The target was a type II secretion system protein GspG C-terminal domain-containing protein from an unclassified Hymenobacter.

Target sequence: MIPVWQWQDTTTKRRADTIIQQLTIYQKQHGHYPDSLEQLVPQQLTKVPSTAKGLLHGRPFIYKIHFHQPDSANALANQNYSIQYYSGTMVEASYDSRSRKWHYDD

Starting minibinder sequence: MSNKELMMILYMVMDIVMDAIEDFEVMRKVRKYSKREARKVLKKGGFKSLKDLKKFLKKLFKRVLKKFGKELSPEAKELIRLLIKIFSQ

Predicted starting complex, target first:
Amino acid sequence: MIPVWQWQDTTTKRRADTIIQQLTIYQKQHGHYPDSLEQLVPQQLTKVPSTAKGLLHGRPFIYKIHFHQPDSANALANQNYSIQYYSGTMVEASYDSRSRKWHYDD
Amino acid sequence: MSNKELMMILYMVMDIVMDAIEDFEVMRKVRKYSKREARKVLKKGGFKSLKDLKKFLKKLFKRVLKKFGKELSPEAKELIRLLIKIFSQ
């Protein structure tokens, strides 16, 4: 039981890191982040990974684009993204591209 | 049963419910509300028995339907109603 939970947690974090790395590459290539994770497929990812969390199916990573100054000339350059998922046992994980930090709301 | 074991059962039931809520923002609302309600029990010494946990879960899920029913899918509501029936036995 406990080793399975460690594997799920480690695998989820590794998959999240992969997404984050590919988002960075995409932004360098295009000057903005994609509107959805599916835009990383097929060139950068074979498929959009899910978390390794969940009973029957991996719970999805939730990706959102945010703009700090939407009306500015640099609106696309000023965007950031977040990645969120339900980690189980009433814990939510959230990543912010500006801070580059994970927050776990437990 | 110990409070630790009862809390594990609570978390397993809640994971089943959370997996049935397709809208992440609705899931977040239900998660936060449910966590707040569980904390109230923990402040009073935690769950004493499986019967005590069943009473809590029945009450919790009735309130979840009342507070979030408009935002929940028919499938999620059906699951929650089934769980209420189970915890009423």
């Amino acid at each position: 039981m406990i080793p399975v939970w460690q594997w799920q947690d480690t695998t989820t974090k590794r998959r999240a890191d992969t997404i984050i790395q590919q988002l960075t590459i995409y932004q360098k290539q295009h000057g903005h982040y994609p509107d959805s994770l599916e835009q990383l497929v097929p060139q950068q990812l074979t498929k959009v990974p899910s978390t390794a969390k969940g009973l029957l199916h991996g719970r999805p990573f939730i990706y959102k684009i945010h703009f700090h100054q939407p009306d500015s000339a640099n609106a696309l350059a000023n965007q950031n993204y977040s990645i969120q998922y339900y980690s189980g046992t009433m814990v939510e994980a959230s990543y912010d591209s500006r801070s580059r930090k994970w927050h776990y709301d437990d | 049963m110990s409070n630790k074991e009862l809390m594990m059962i609570l978390y397993m039931v809640m994971d089943i419910v959370m997996d049935a809520i397709e809208d992440f923002e609705v899931m977040r609302k239900v998660r936060k509300y449910s966590k707040r309600e569980a904390r109230k029990v923990l402040k009073k010494g935690g769950f004493k028995s499986l019967k005590d946990l069943k009473k809590f879960l029945k009450k919790l899920f009735k309130r979840v339907l009342k507070k979030f029913g408009k935002e929940l899918s028919p499938e999620a509501k059906e699951l929650i109603r089934l769980l209420i029936k189970i915890f009423s036995q």

All structures and binding outcomes described here were computed predictions, and none was measured experimentally.

Under the binder substitutions D15→Q (helix 1) and S34→Y (helix 2), predicted affinity fell far below that of the starting design, which served as the template, meaning the best design so far. D15 had hydrogen-bonded to target Y86 and the backbone of target T89 while resting against target G88. S34 had only grazed target M90. The mutant could not be placed reliably on the target, so its contacts were unknown. Glutamine is longer than aspartate and uncharged, and may have fitted this polar site poorly, although the bulky tyrosine could also have contributed.

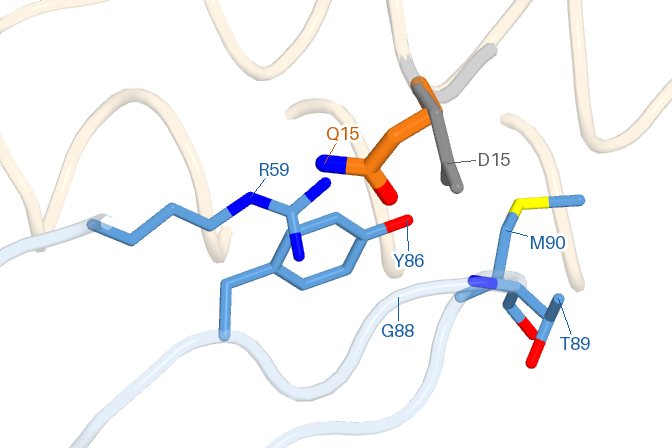
D15→Q, with the mutant overlaid on the template pose, showing the old side chain in gray, the new one in orange and target R59, Y86, G88, T89 and M90 in blue. Throughout, dashed lines are the polar contacts of just the one model drawn; some don't hold up in repeat predictions, and the text doesn't count them.

Our calculations indicated that D15→N with M27→T strongly disfavored complex formation. In the template, M27 of helix 2 lay against target Y86, the same ring whose hydroxyl was within reach of binder D15. No dependable binding mode emerged for the mutant. Asparagine preserved the size of aspartate but changed its charge and hydrogen-bonding pattern, while threonine lacked the reach of methionine. Either change could have disturbed the contacts around target Y86.

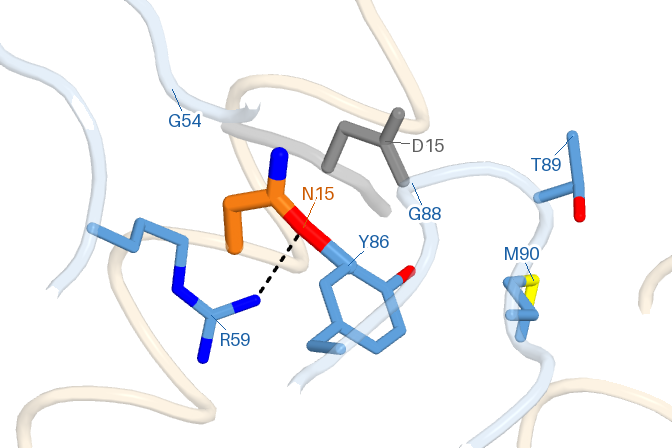
D15→N, shown with target G54, R59, Y86, G88, T89 and M90.

D15→Q combined with R28→W appeared to impair modelled binding severely. R28, on helix 2, had formed a salt bridge with target E92, which tryptophan could not reproduce. The mutant's position on the target was uncertain, but it had lost charged side chains at two separate polar contacts, and either loss might have accounted for the result.

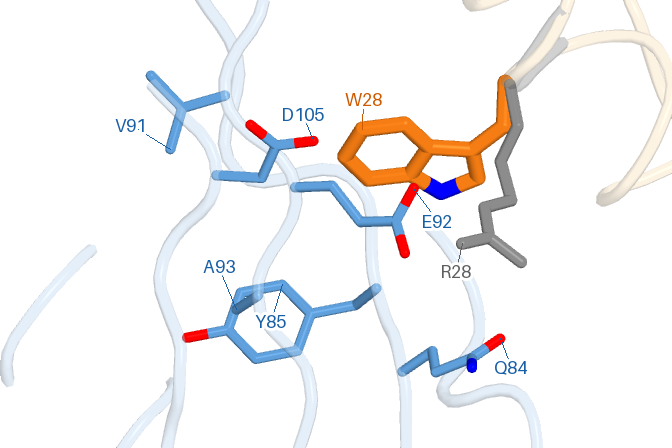
R28→W, overlaid on the template pose, with target Q84, Y85, V91, E92, A93 and D105.

E25→D and A38→L, both in helix 2, were assessed together, and the predicted verdict was a gain. The shorter D25 kept the salt bridge to target K64. A38 had made no consistent contact, whereas L38 just reached target M90, and nearby binder K35 gained a salt bridge to target D106. The added nonpolar surface and the new ion pair were plausible contributors, though neither substitution was tested alone. This mutant became the template.

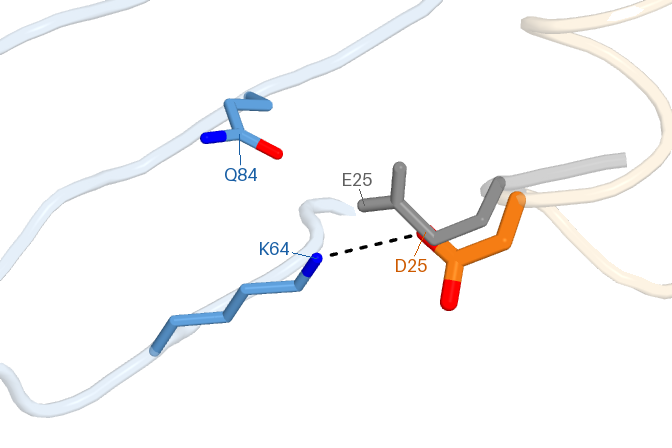
E25→D, shown with target K64 and Q84.

Predicted binding by the M14→F, D25→E mutant surpassed that of the template. In helix 1, F14 lay against target M90 as methionine had, and the restored E25 still paired with target K64. Binder R28 and R31 both settled against target E92, while R28 lost a hydrogen bond to target Q84. Aromatic rings associate well with methionine, so F14 may have suited this site, but its effect could not be separated from the reversion at position 25. Both substitutions were carried forward, along with L38.

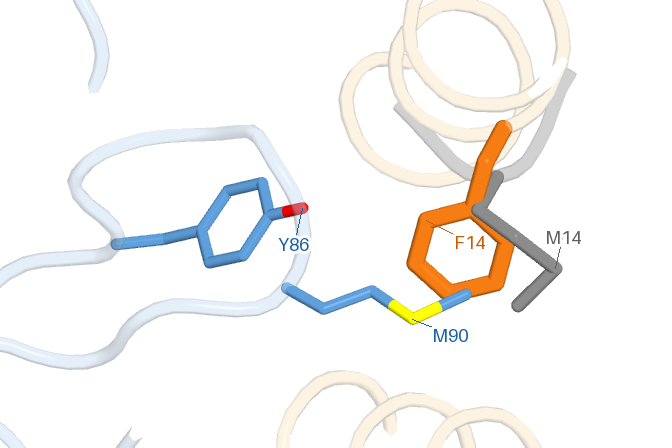
M14→F, shown with target Y86 and M90.

Under D15→Q and K32→H, computed affinity dropped sharply. K32, on helix 2, had made only marginal contact with target D105, whereas D15 had nestled against target Y86 and G88 and hydrogen-bonded to Y86 and the T89 backbone. The model gave no trustworthy arrangement of the mutant complex. Replacement of D15 had now accompanied a large loss with four different partner substitutions, which suggested that the short carboxylate itself mattered.

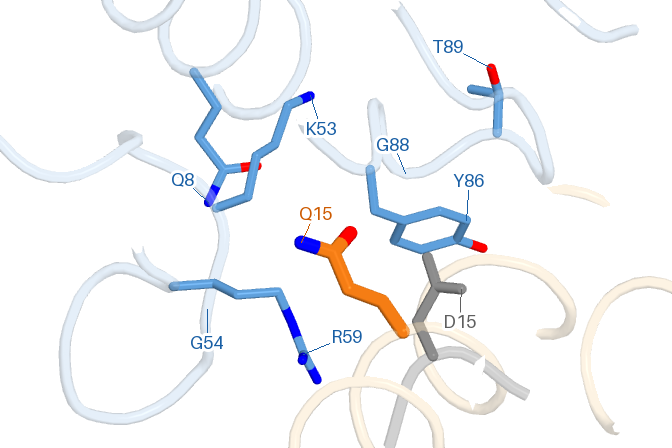
D15→Q, shown with target residues including R59, Y86, G88 and T89.

The calculations indicated that Y11→I with M18→W, both in helix 1, greatly disfavored complex formation. Y11 had covered target T89 and M90, and M18 had leaned on target Y86. New contacts could not be assigned because the mutant had no well-defined placement. Isoleucine may have been too short to replace the tyrosine ring, or tryptophan too bulky for a space occupied by a flexible methionine.

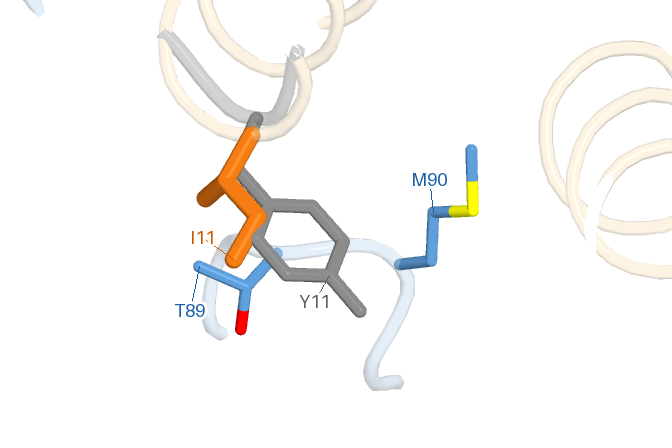
Y11→I, overlaid on the template pose, with target T89 and M90.

M1→P together with E78→K appeared to improve predicted binding. Position 1 lay in the binder's N-terminal loop and position 78 in helix 4, and neither made persistent contact with the target before or after substitution. Proline restricts the backbone and lysine reverses the charge of glutamate, but the contacts did not explain the gain. Both substitutions were retained in the template.

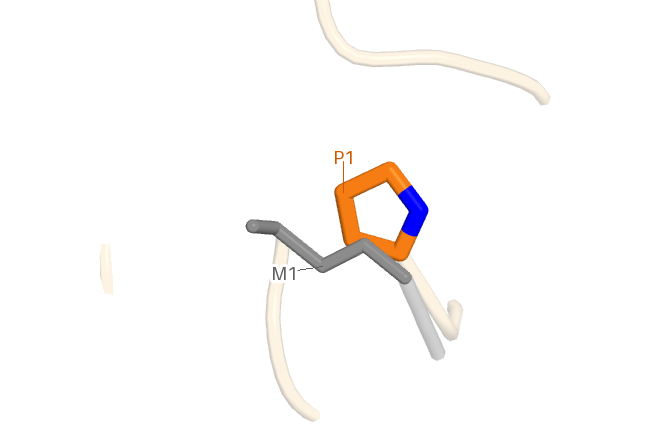
M1→P, with no target residue near enough to be drawn.

D19→N (helix 1) and L38→V were evaluated as a pair, and the computed verdict was a loss. D19 had formed a salt bridge with target R59 and a hydrogen bond to the backbone of target L55. N19 stayed against target G54 and L55 but made neither polar interaction. V38 preserved the contact that L38 made with target M90, and binder K35 gained a hydrogen bond to that residue's backbone. The loss might have reflected a poorly satisfied amide at position 19 or the smaller, less helix-favoring valine. The template was unchanged.

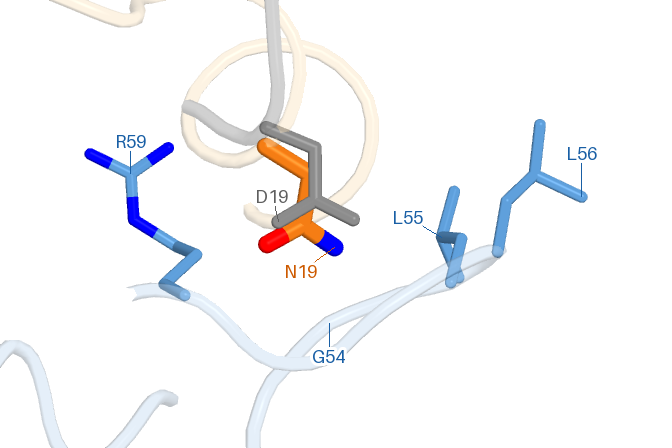
D19→N, shown with target G54, L55, L56 and R59.

Modelled binding by the M18→D, F24→L mutant trailed that of the template by a wide margin. F24, on helix 2, had spread its ring across target strand residues I62, Q84, Y85 and E92, and M18 had offered a nonpolar surface to target Y86. The mutant complex was too uncertain to interpret. Burying a carboxylate beside that tyrosine would probably have been costly, and leucine offered less flat surface than phenylalanine.

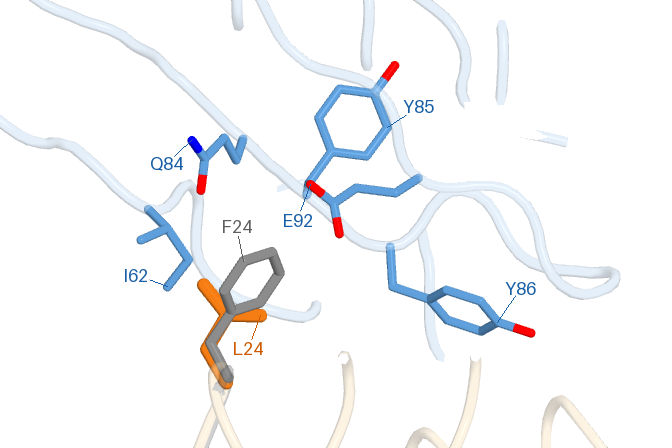
F24→L, overlaid on the template pose, with target I62, Q84, Y85, Y86 and E92.

Under F24→Y and V30→I, predicted affinity held roughly steady. Y24 kept the contacts of phenylalanine with target I62, Q84, Y85 and E92 and added a hydrogen bond to E92. Position 30, also on helix 2, made no regular target contact with either side chain. The site thus seemed to accept another aromatic ring, with the new hydrogen bond perhaps only repaying the cost of removing water from the hydroxyl. Neither substitution was adopted.

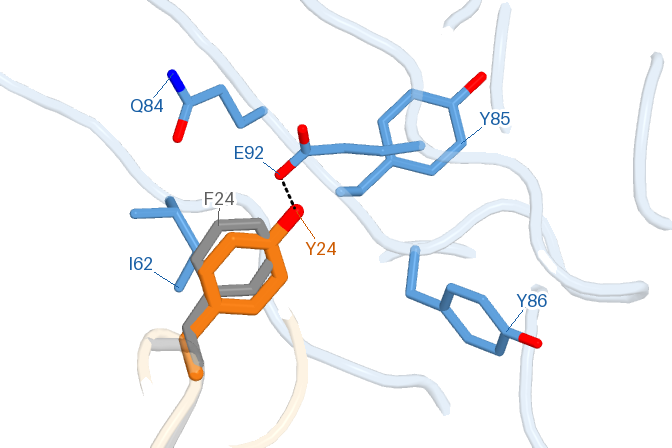
F24→Y, shown with target I62, Q84, Y85, Y86 and E92.

Our calculations indicated that F24→L with R28→W markedly disfavored complex formation. The binder shifted on the target, and L24 touched target P60 and I62 while losing Q84, Y85 and E92. In this template R28, although near the like charge of target K64, had hydrogen-bonded to target Q84 and paired with E92. W28 instead lay across target I62, Y85, Y86 and E92. Binder E25, R31 and R39 also lost their respective contacts with target K64, E92 and D106. Redistributing bulk between positions 24 and 28 had probably unseated helix 2.

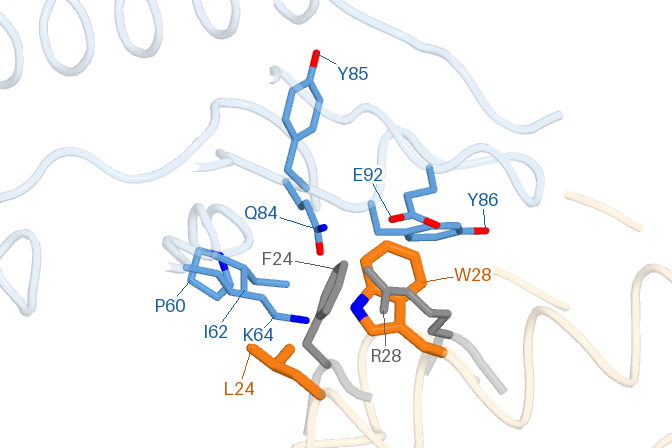
R28→W and F24→L, shown with target P60, I62, K64, Q84, Y85, Y86 and E92.

D19→A with R28→K appeared to have little effect on predicted binding, and the template was kept. A19 remained against target G54 and L55 without the backbone hydrogen bond or the salt bridge to target R59. K28 rested on target E92, still near target K64, but lacked the salt bridge and hydrogen bond of arginine. Binder M8 gained a contact with target I2. Unless that contact compensated, the polar interactions of D19 and R28 seemed dispensable, so their absence at position 19 was unlikely to be the whole explanation for the D19→N, L38→V result.

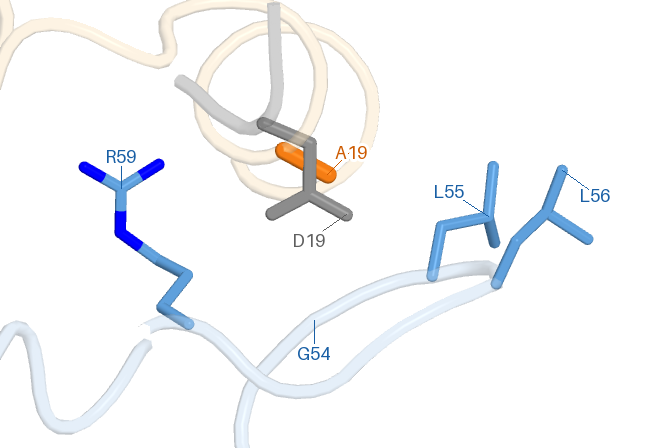
D19→A, shown with target G54, L55, L56 and R59.

For the adjacent helix 1 substitutions L10→R and Y11→L, the predicted verdict was a large loss. R10, like L10, only brushed target M90. L11 kept the contact of tyrosine with target T89 but no longer reached M90. Binder R31 lost its contact with target E92, and a hydrogen bond to the backbone of target D106 passed from binder R39 to K35. Together with the earlier Y11→I mutant, this suggested a need for the ring at position 11, although a new charge beside the target methionine might also have been unfavorable.

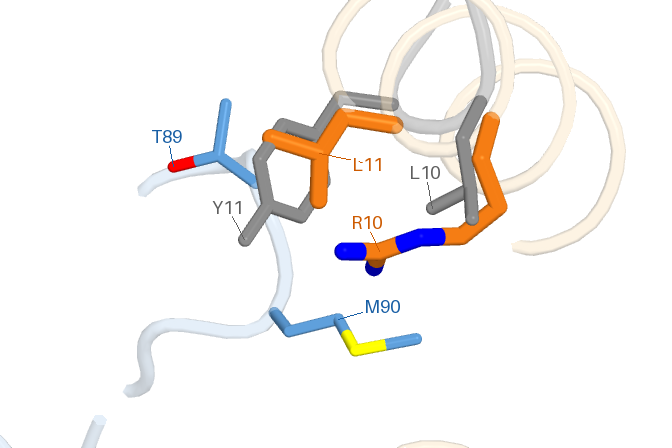
Y11→L and L10→R, shown with target T89 and M90.

Computed binding by the M7→I, D19→E mutant resembled that of the template. Position 7, on helix 1, had no lasting target contact in either form. E19 reproduced the interactions of aspartate, including the salt bridge to target R59, and added a hydrogen bond to the backbone of target L56, while binder L38 lost its contact with target M90. This target loop apparently accommodated a longer acid, but the pair brought no net benefit and was not carried forward.

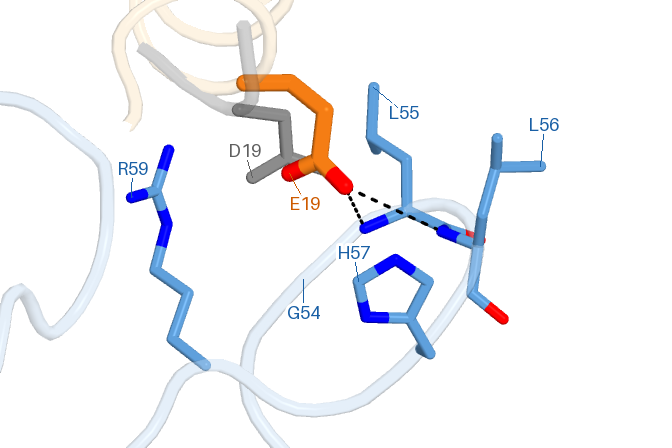
D19→E, shown with target G54, L55, L56, H57 and R59.

Under I16→L and F24→I, predicted affinity went down. On helix 1, L16 touched target L55 just as isoleucine had. I24, like the earlier leucine, contacted target P60 and I62 and gave up Q84, Y85 and E92, while binder R28 gained a contact with I62. The larger change in contacts was at position 24, suggesting that a branched aliphatic side chain could not stand in for a flat ring on these strands.

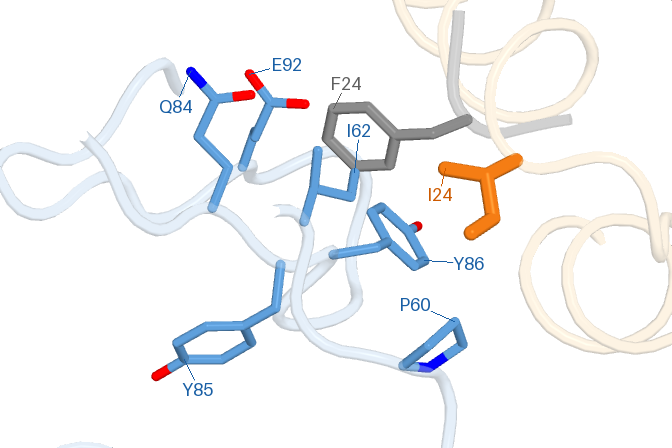
F24→I, shown with target P60, I62, Q84, Y85, Y86 and E92.

The calculations indicated that F14→M with F24→W was about neutral toward complex formation. M14 still lay against target M90. W24 retained the contacts of phenylalanine, extended to target Y86 and hydrogen-bonded to target Q84. Binder D15 and R31 gained salt bridges to target R59 and E92, respectively, whereas D19 lost its contacts with target G54 and L55. The larger ring seemed to be tolerated, though a benefit from it could have been offset by the reversion at position 14. The template was retained.

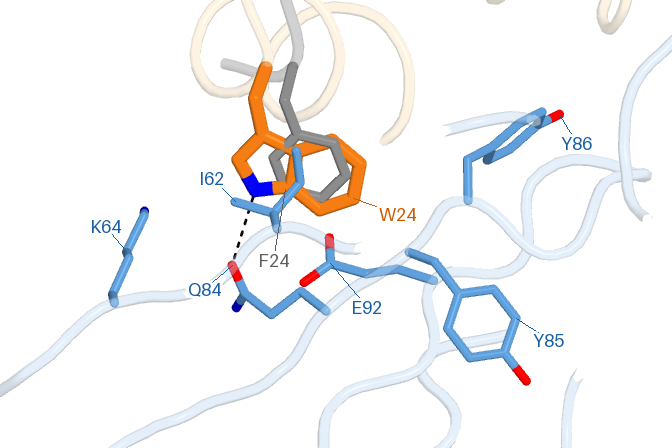
F24→W, shown with target I62, K64, Q84, Y85, Y86 and E92.

The best design overall carried M1→P, M14→F, A38→L and E78→K, with position 25 back at its original glutamate. It was predicted to bind far better than the starting design, and its interface was modelled with confidence.

Final sequence: PSNKELMMILYMVFDIVMDAIEDFEVMRKVRKYSKRELRKVLKKGGFKSLKDLKKFLKKLFKRVLKKFGKELSPEAKKLIRLLIKIFSQ

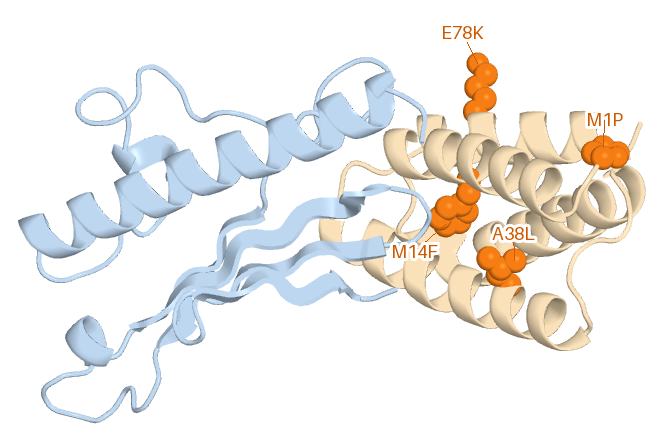
The final complex, with the target in pale blue, the binder in pale orange and side chains that differ from the starting design as orange spheres.

Taken together, the predictions favored a binder whose first two helices surrounded target Y86 and M90, although paired substitutions left each positional preference an inference. They favored aspartate at binder position 15, hydrogen-bonded to target Y86 and the T89 backbone, and an aromatic ring at position 24 over the target strands, where F, Y and W all appeared acceptable. Binder Y11, F14 and L38 supplied aromatic or nonpolar cover for target M90, as M18 and M27 did for target Y86. Binder R31, K35 and R39, which were never varied, engaged target D105 and D106, and either acid at position 25 paired with target K64. Binder positions 19 and 28 were more permissive, accepting A or E and K, respectively. The changes to avoid, judging from the mutants predicted to bind less well, were amides at 15 and possibly 19, branched aliphatic residues at 11 or 24 and, less certainly, tryptophan at 18 or 28, aspartate at 18 and threonine at 27.